The target is a Suppressor of fused-like domain-containing protein from Gammaproteobacteria.

Target sequence: MQFSKFESSLYFQLAKIMESECSLRASEYETGIRAGYFVVGSDDDPINLVFSFPLKNDDCYFTFTDGDVSEITKEIASIQEFNETKAHLCDGHTVPTKNKYFNDSGWVSHLITIPAIAYEDLPNTLEIDGRTIRLHLVIPLSANEYNVKLKNGYDELLDYFEENQRDIVCFNYA

Starting minibinder sequence: MLKDLKPVSSVDINFGKLGVSLAQLKVFLMRLFGDEKDPIDKEVAKEADNDPDYQKGKKEMKKVF

Structure prediction before any mutation:
């Protein structure tokens, strides 16, 4: 597996923003979608940034997690695949999941949202190899959180996160 | 509905454990692709050229990038 100029530049920009070490694990899936991850936390609190490589659409889906990176990378790749082949996933959208790893931990859906929810200083876009790439934060939703979004809307879900001090990194939070 | 995707290939790189910094990685990528809006940092490039850890890491980076 070898990276293009575009893919190499995207990884570098994400690593630079996070001030991470020069590490990367990535997979290519049967559909040609690629996704990867790298450590952004400390040795005492190892957190991974998991992200998709844009293919035809200029969208990068990412998340911060302490969960199983193999399973979460696959899920992020599946979100990119959906964006490439079914429908664009924009901020405020949700997409259901039947992934057993997620469902067993109480997650039934994903929220697509802005990077600033994770870190205030994260940009919404990157300029990579002549392309403007939109960054999308992915947050798993419990059934209760999904119902808040459905009944009260996106802005109320964000308020709910703040009120409940939702830890978006903790995979076993639900 | 999200597909249950299966991986067909993977890569695992950790040049940081070899002593390669992000600044050195930038120099490597700028030299490799030759398409720069920013000039290469001459002091970082000189340091990297004399750094045995970077020279070892460079061989591994060429396999991936």
């Amino acid at each position: 597996m070898q990276f293009s100029k575009f893919e190499s530049s995207l990884y570098f920009q994400l690593a630079k923003i996070m001030e991470s070490e020069c590490s990367l694990r990535a997979s290519e899936y049967e559909t040609g979608i690629r996704a990867g991850y790298f450590v952004v936390g400390s040795d005492d609190d190892p957190i991974n940034l998991v992200f998709s490589f844009p293919l035809k659409n200029d969208d990068c889906y990412f998340t911060f997690t302490d969960g199983d990176v193999s399973e979460i990378t696959k899920e992020i790749a599946s979100i990119q695949e959906f964006n490439e082949t079914k429908a664009h996933l924009c901020d405020g959208h949700t997409v259901p999941t039947k992934n057993k790893y997620f469902n067993d931990s109480g997650w039934v859906s994903h929220l697509i949202t802005i990077p600033a929810i994770a870190y205030e200083d994260l940009p919404n876009t990157l300029e990579i190899d002549g392309r403007t790439i939109r960054l999308h934060l992915v947050i798993p939703l419990s059934a209760n959180e999904y119902n808040v979004k459905l009944k009260n809307g996106y802005d109320e879900l964000l308020d709910y996160f703040e009120e409940n001090q939702r830890d978006i990194v903790c995979f076993n939070y639900a | 509905m999200l597909k249950d995707l299966k991986p067909v290939s993977s890569v695992d790189i950790n040049f940081g454990k070899l002593g390669v910094s992000l600044a050195q990685l930038k120099v490597f990528l700028m030299r490799l692709f030759g398409d720069e809006k920013d000039p290469i940092d001459k002091e970082v490039a000189k340091e990297a050229d004399n750094d045995p850890d970077y020279q070892k890491g460079k061989k591994e980076m060429k396999k991936v990038f």

Every structure and binding outcome here comes from computation rather than experiment.

The first design changes the binder's Pro7 to Arg, Ser9 to Thr and Val20 to Tyr. Loop residue Pro7 rests against target Tyr29, strand residue Ser9 pairs backbones with target Glu28, and Val20 grazes target Cys22. The design ranks lower than the starting baseline. Arg7 adds contact with target Ser27 and Thr9 with target Met1, but binder Ser10 loses its hydrogen bond to Ser27, suggesting a disturbed strand.

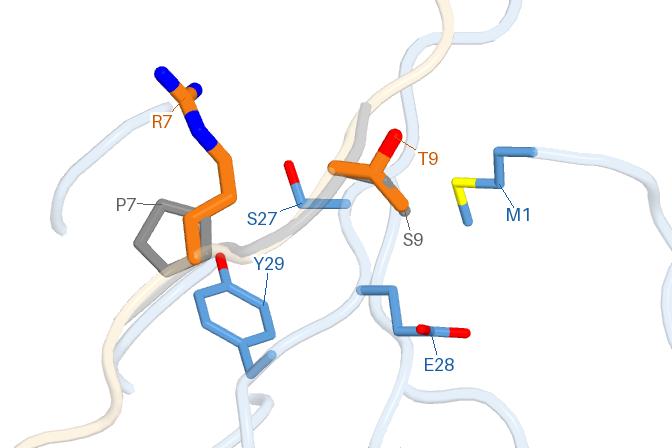
Ser9 to Thr and Pro7 to Arg, old side chains gray and new orange, with target Met1, Ser27, Glu28 and Tyr29 in blue. These views use one predicted model apiece and draw its polar contacts as dashes; only those that persist from model to model count as bonds in the text.

Next come Asn14 to Ala, in the strand near target Cys22 and Ser23, and Phe33 to Arg, where the first helix meets target Lys5 and Ser8. Predicted binding is far weaker. Arg33 keeps only Lys5, and exchanging a ring for a positive charge beside that lysine is a plausible cost.

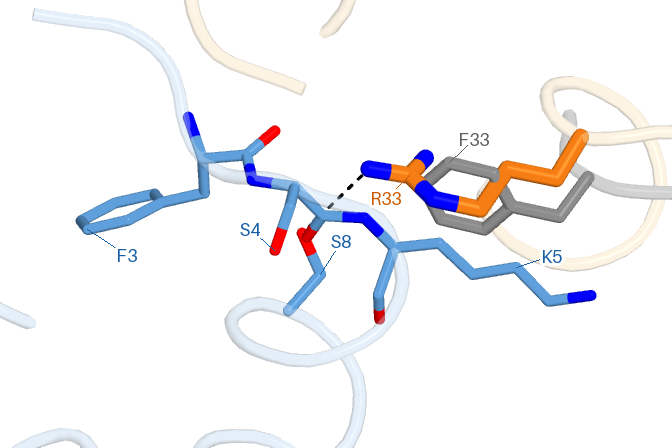
Phe33 to Arg, with target Lys5 and Ser8.

Lys6 to Arg, Leu22 to Asn and Lys62 to His are tried together. Lys6 hydrogen-bonds through its backbone to target Glu30, helical Leu22 contacts target Phe12, Ala15, Glu19 and Cys22, and Lys62 skims target Gln2. This combination ranks lower. Although Arg6 adds packing against Glu30, polar Asn22 hardly reaches the target, probably leaving a nonpolar patch poorly covered.

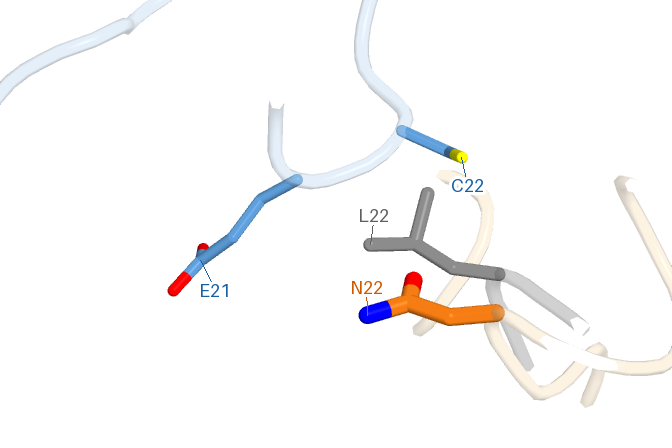
Leu22 to Asn near target Glu21 and Cys22, with the old binder overlaid on the new pose.

Met1 to Leu alters the binder's tip, against target Lys98, while Val20 to Ser alters the loop near target Cys22. The pair is computed to be strongly unfavorable. Leu1 still meets Lys98 and Ser20 gives up only a marginal contact, so the contacts leave the drop unexplained.

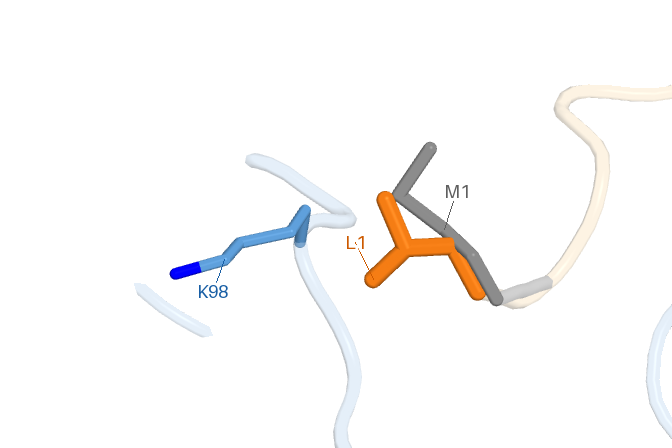
Met1 to Leu, with target Lys98.

Asp12 to Glu lengthens a strand residue salt-bridged to target Arg25, and Lys37 to Leu changes a loop residue with no stable target partner. Predicted binding is stronger, making this the baseline. Glu12 keeps the bridge and Leu37 stays off the interface. Glutamate's reach may suit the arginine, though neither mutation is tested alone.

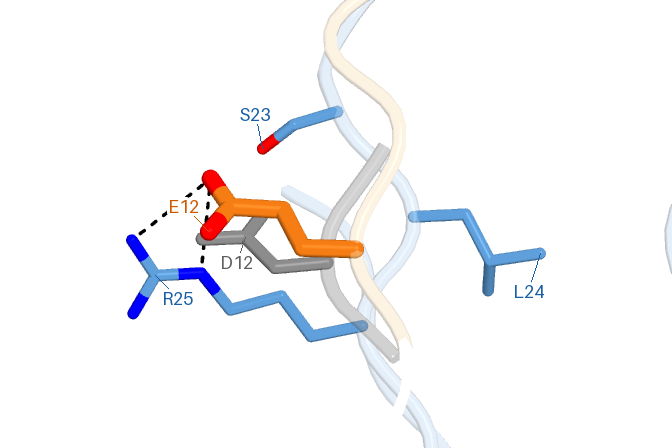
Asp12 to Glu, with target Ser23, Leu24 and Arg25.

Another design combines Met1 to Leu, Leu2 to Val and Phe33 to Lys. Met1 touches target Lys98, Leu2 nestles among target Ser78, Ile79, Phe82 and Val95, and Phe33 meets target Lys5 and Ser8. It ranks far lower. Leu1 shifts to target Pro96, Val2 loses Phe82, and Lys33 trades Ser8 for polar bonds to target Ser9 and Asp129. These bonds apparently cannot repay the lost hydrophobic bulk.

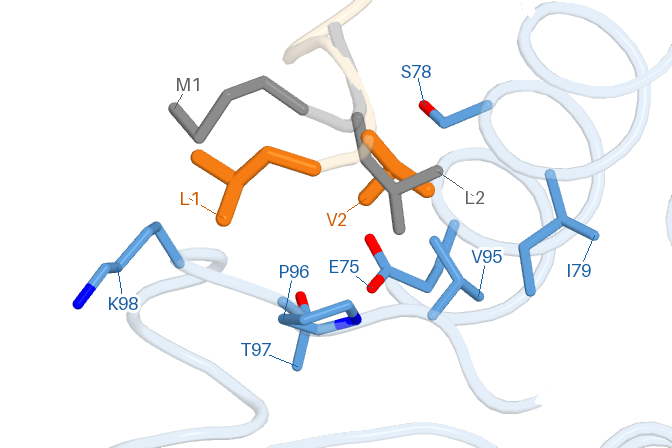
Leu2 to Val and Met1 to Leu, with target Ser78, Ile79, Val95 and Pro96.

Asn14 to Asp, against target Ser23, is paired with Leu18 to Met, a loop position lacking steady target contact. The result ranks higher and becomes the baseline. Met18 stays uninvolved, while Asp14 lightly touches target Cys22, Ser23 and Arg25. Additional negative charge near that arginine may help, as may renewed packing of binder Val11 and Ile13 along the target strand.

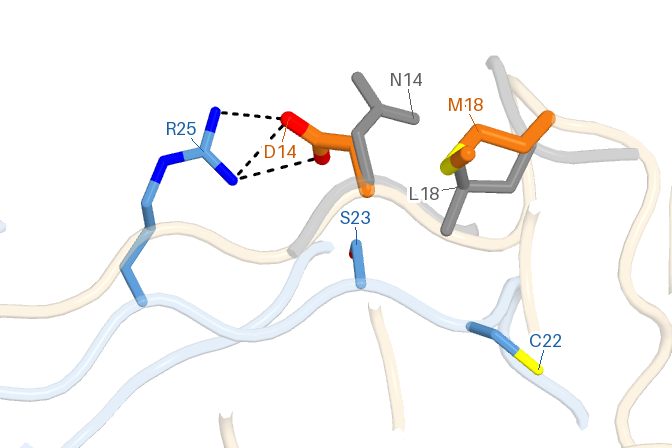
Asn14 to Asp and Leu18 to Met, with target Cys22, Ser23 and Arg25.

Asp4 to Glu extends a loop residue salt-bridged to target Lys74, and Phe33 to Val removes the ring beside target Lys5 and Ser8. Predicted binding is much weaker. The bridge survives, but Val33 moves to target Ser9 and Phe12, and binder Lys3 loses target Glu81. A small, branched residue may seat the helix differently.

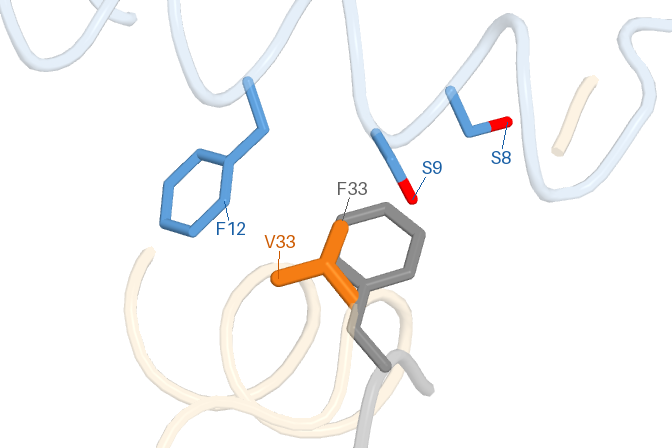
Phe33 to Val near target Ser8, Ser9 and Phe12, with the old binder overlaid on the new pose.

Lys17 to Glu and Ser21 to Thr, both in a loop, accompany Asp53 to Asn in the third helix. Only Ser21 even brushes the target, at Cys22. The ranking is essentially unchanged, and the baseline stays. Contacts are also unchanged, suggesting that these peripheral positions tolerate substitution.

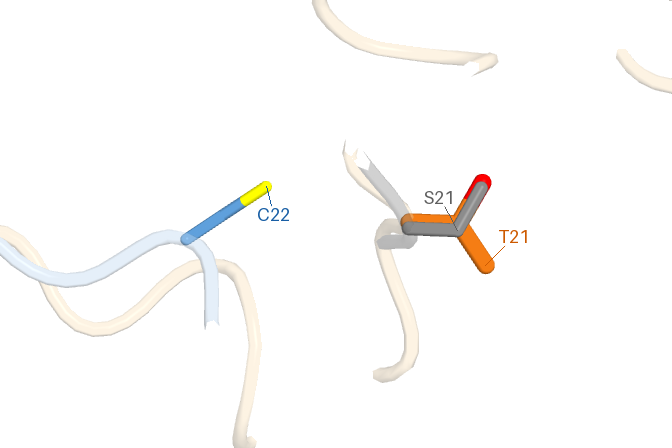
Ser21 to Thr, with target Cys22.

Pro7 to Ala, beside target Tyr29, comes with Phe33 to Leu, beside target Lys5 and Ser8. Together they are computed to be highly unfavorable. Ala7 retains Tyr29, but Leu33 loses Ser8, and binder Leu22 loses target Phe12 and Ala15. Hydrophobicity alone may be insufficient at position 33, although losing proline's rigidity could also matter.

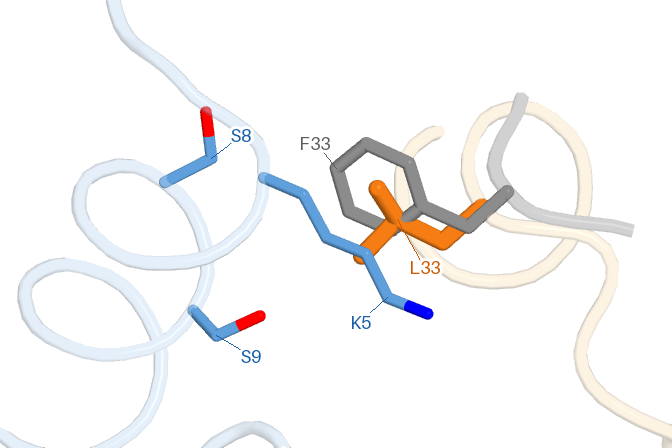
Phe33 to Leu, with target Lys5, Ser8 and Ser9.

The next mutations are Leu5 to Pro, Lys6 to Met and Phe65 to Met. Loop residue Leu5 lies against target Tyr29, Ala77 and Ser78, Lys6 against target Glu30, and terminal Phe65 against target Phe3, Ser8 and Tyr11. The design ranks lower. Pro5 exchanges Ala77 and Ser78 for target Lys74, Met6 keeps only its backbone bonds, and Met65 loses Tyr11. Packing probably suffers at both ends.

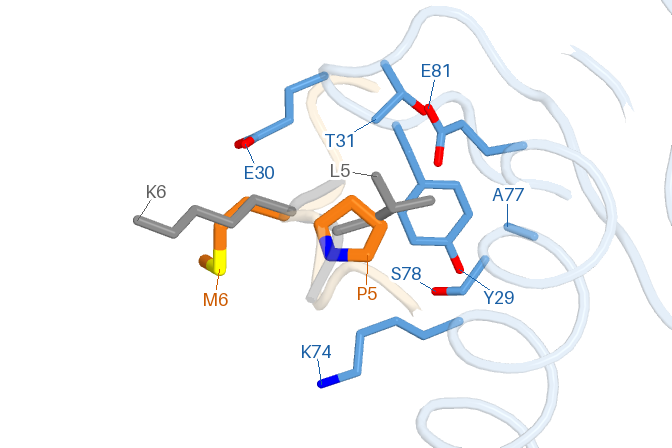
Leu5 to Pro and Lys6 to Met, with target Tyr29, Glu30, Lys74, Ala77 and Ser78.

Lys3 to Leu, Phe33 to Val and Val64 to Met follow. Lys3 forms a salt bridge with target Glu81, Phe33 contacts target Lys5 and Ser8, and Val64 pairs backbones with target Phe3. Binding is predicted to be far weaker. Met64 preserves its pairing, but Leu3 cannot form the bridge and Val33 touches only target Ser9. Both losses could contribute.

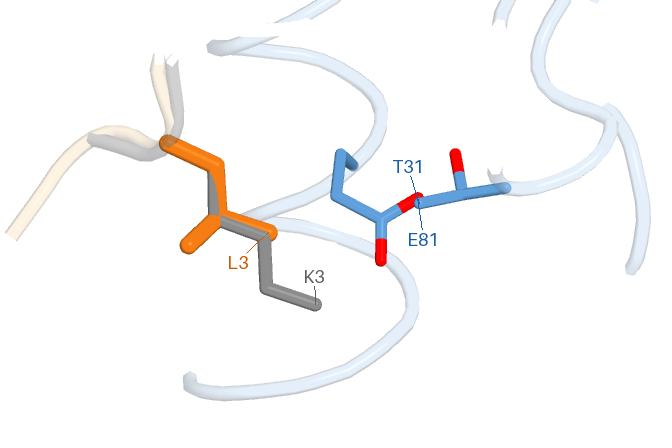
Lys3 to Leu, with target Thr31 and Glu81.

Lys3 to Ser and Val64 to Lys revisit the loop residue bonded to target Ser78 and Glu81 and the helical residue bonded to target Phe3. This pair ranks far lower. Lys64 retains its backbone bond, whereas short, neutral Ser3 loses both links, which likely loosens the binder's N-terminal loop.

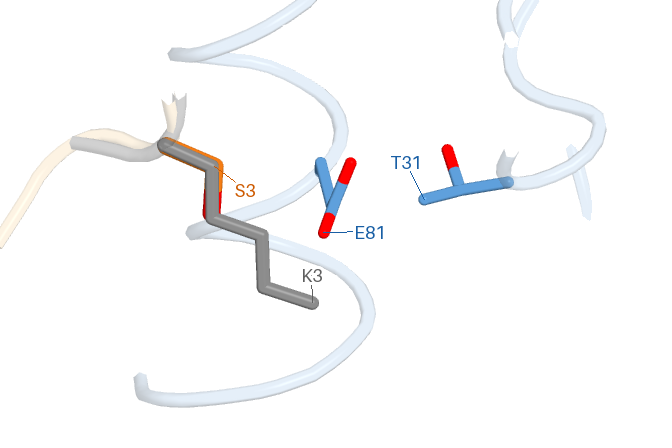
Lys3 to Ser, with target Thr31 and Glu81.

Leu5 to Asn puts an amide where leucine meets target Tyr29, Ala77 and Ser78, while Lys26 to Arg changes a helical residue lying over target Phe12. The computed effect is strongly unfavorable. Asn5 hydrogen-bonds to target Thr31, Ser78 and Glu81, but such bonds must compete with water and may not replace nonpolar packing. Arg26 keeps Phe12 yet sits near target Lys16, possibly adding repulsion.

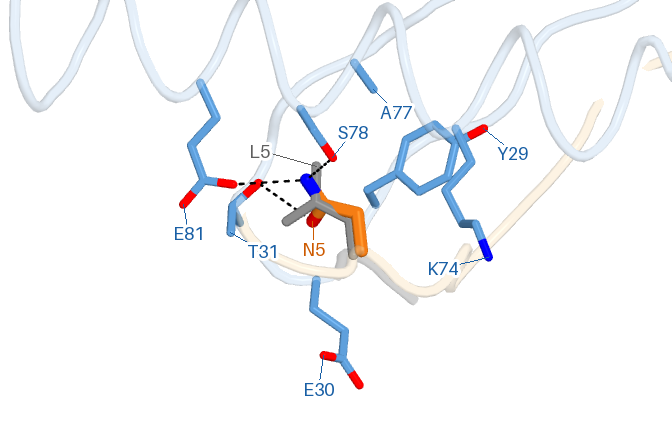
Leu5 to Asn, with target Tyr29, Thr31, Ser78 and Glu81.

Met1 to Phe, Leu5 to Arg and Lys6 to Glu all fall in the N-terminal loop. In this baseline, Met1 grazes target Phe82, Leu5 contacts target Tyr29, Ala77 and Ser78, and Lys6 holds target Glu30. Predicted binding is weaker. Phe1 remains marginal, while Arg5 and Glu6 form salt bridges to target Glu81 and Lys74, respectively. Losing the Glu30 backbone bonds and binder Lys3's own bridge to Glu81 may outweigh these gains.

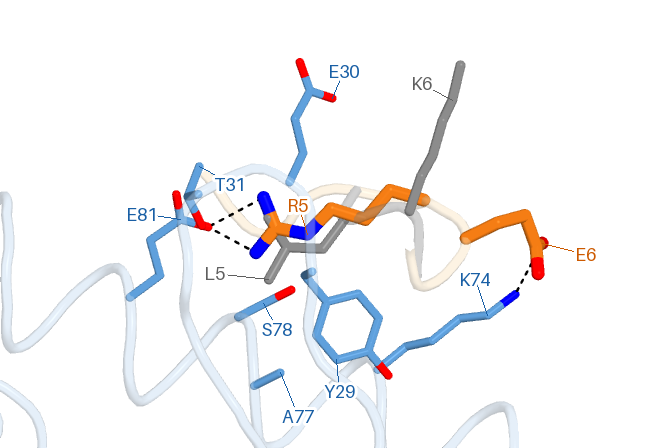
Leu5 to Arg and Lys6 to Glu, with target Tyr29, Glu30, Lys74 and Glu81.

Phe15 to Met and Asp35 to Glu, both in loops, join Asp53 to Asn. Phe15 pairs backbones with target Cys22, Asp35 scarcely reaches target Lys5, and Asp53 has no stable target partner. The design ranks higher and becomes the baseline. Flexible Met15 adds packing against target Tyr11 and Cys22, and the longer Glu35 forms a salt bridge with Lys5. Either could explain the gain, while Asn53 remains off the interface.

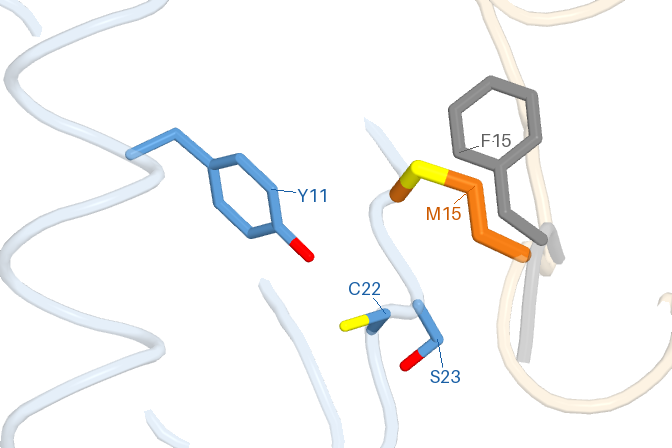
Phe15 to Met, with target Tyr11, Cys22 and Ser23.

This design is the best overall, ranking far higher than the start, with a confidently predicted interface. It carries Asp12 to Glu, Asn14 to Asp, Phe15 to Met, Leu18 to Met, Asp35 to Glu, Lys37 to Leu and Asp53 to Asn.

Final sequence: MLKDLKPVSSVEIDMGKMGVSLAQLKVFLMRLFGEELDPIDKEVAKEADNDPNYQKGKKEMKKVF

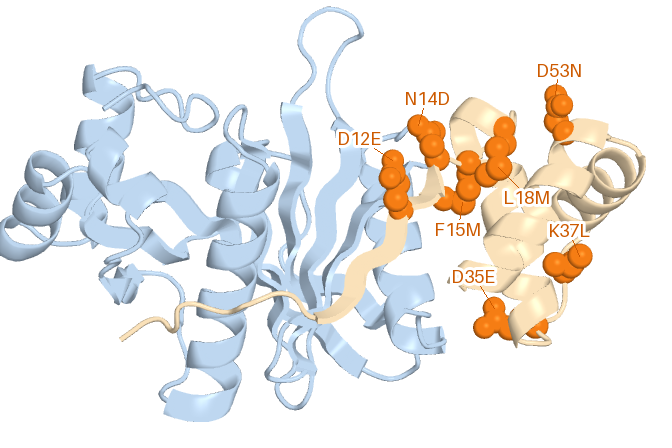
The final complex, with the target pale blue, the binder pale orange and side chains differing from the start as orange spheres.

The predictions favor a binder whose backbone pairs along the target from Cys22 to Glu30, with hydrophobic anchors on either side. Binder Leu2 and Leu5 cover the region around target Ser78, while Leu22, Leu25 and Leu29 gather around target Phe12. Phenylalanine appears preferred at binder positions 33 and 65, and methionine fits at 15. The favored charges complement the target: binder Lys3 faces target Glu81, and acidic residues at 4, 12 and 35 face target Lys74, Arg25 and Lys5, respectively.

Because mutations come in groups, individual preferences remain inferences. Still, the predictions argue against replacing binder Phe33, removing the charge of Lys3, shortening Leu2, or making Leu5 or Leu22 polar, even when the replacement offers new hydrogen bonds or salt bridges.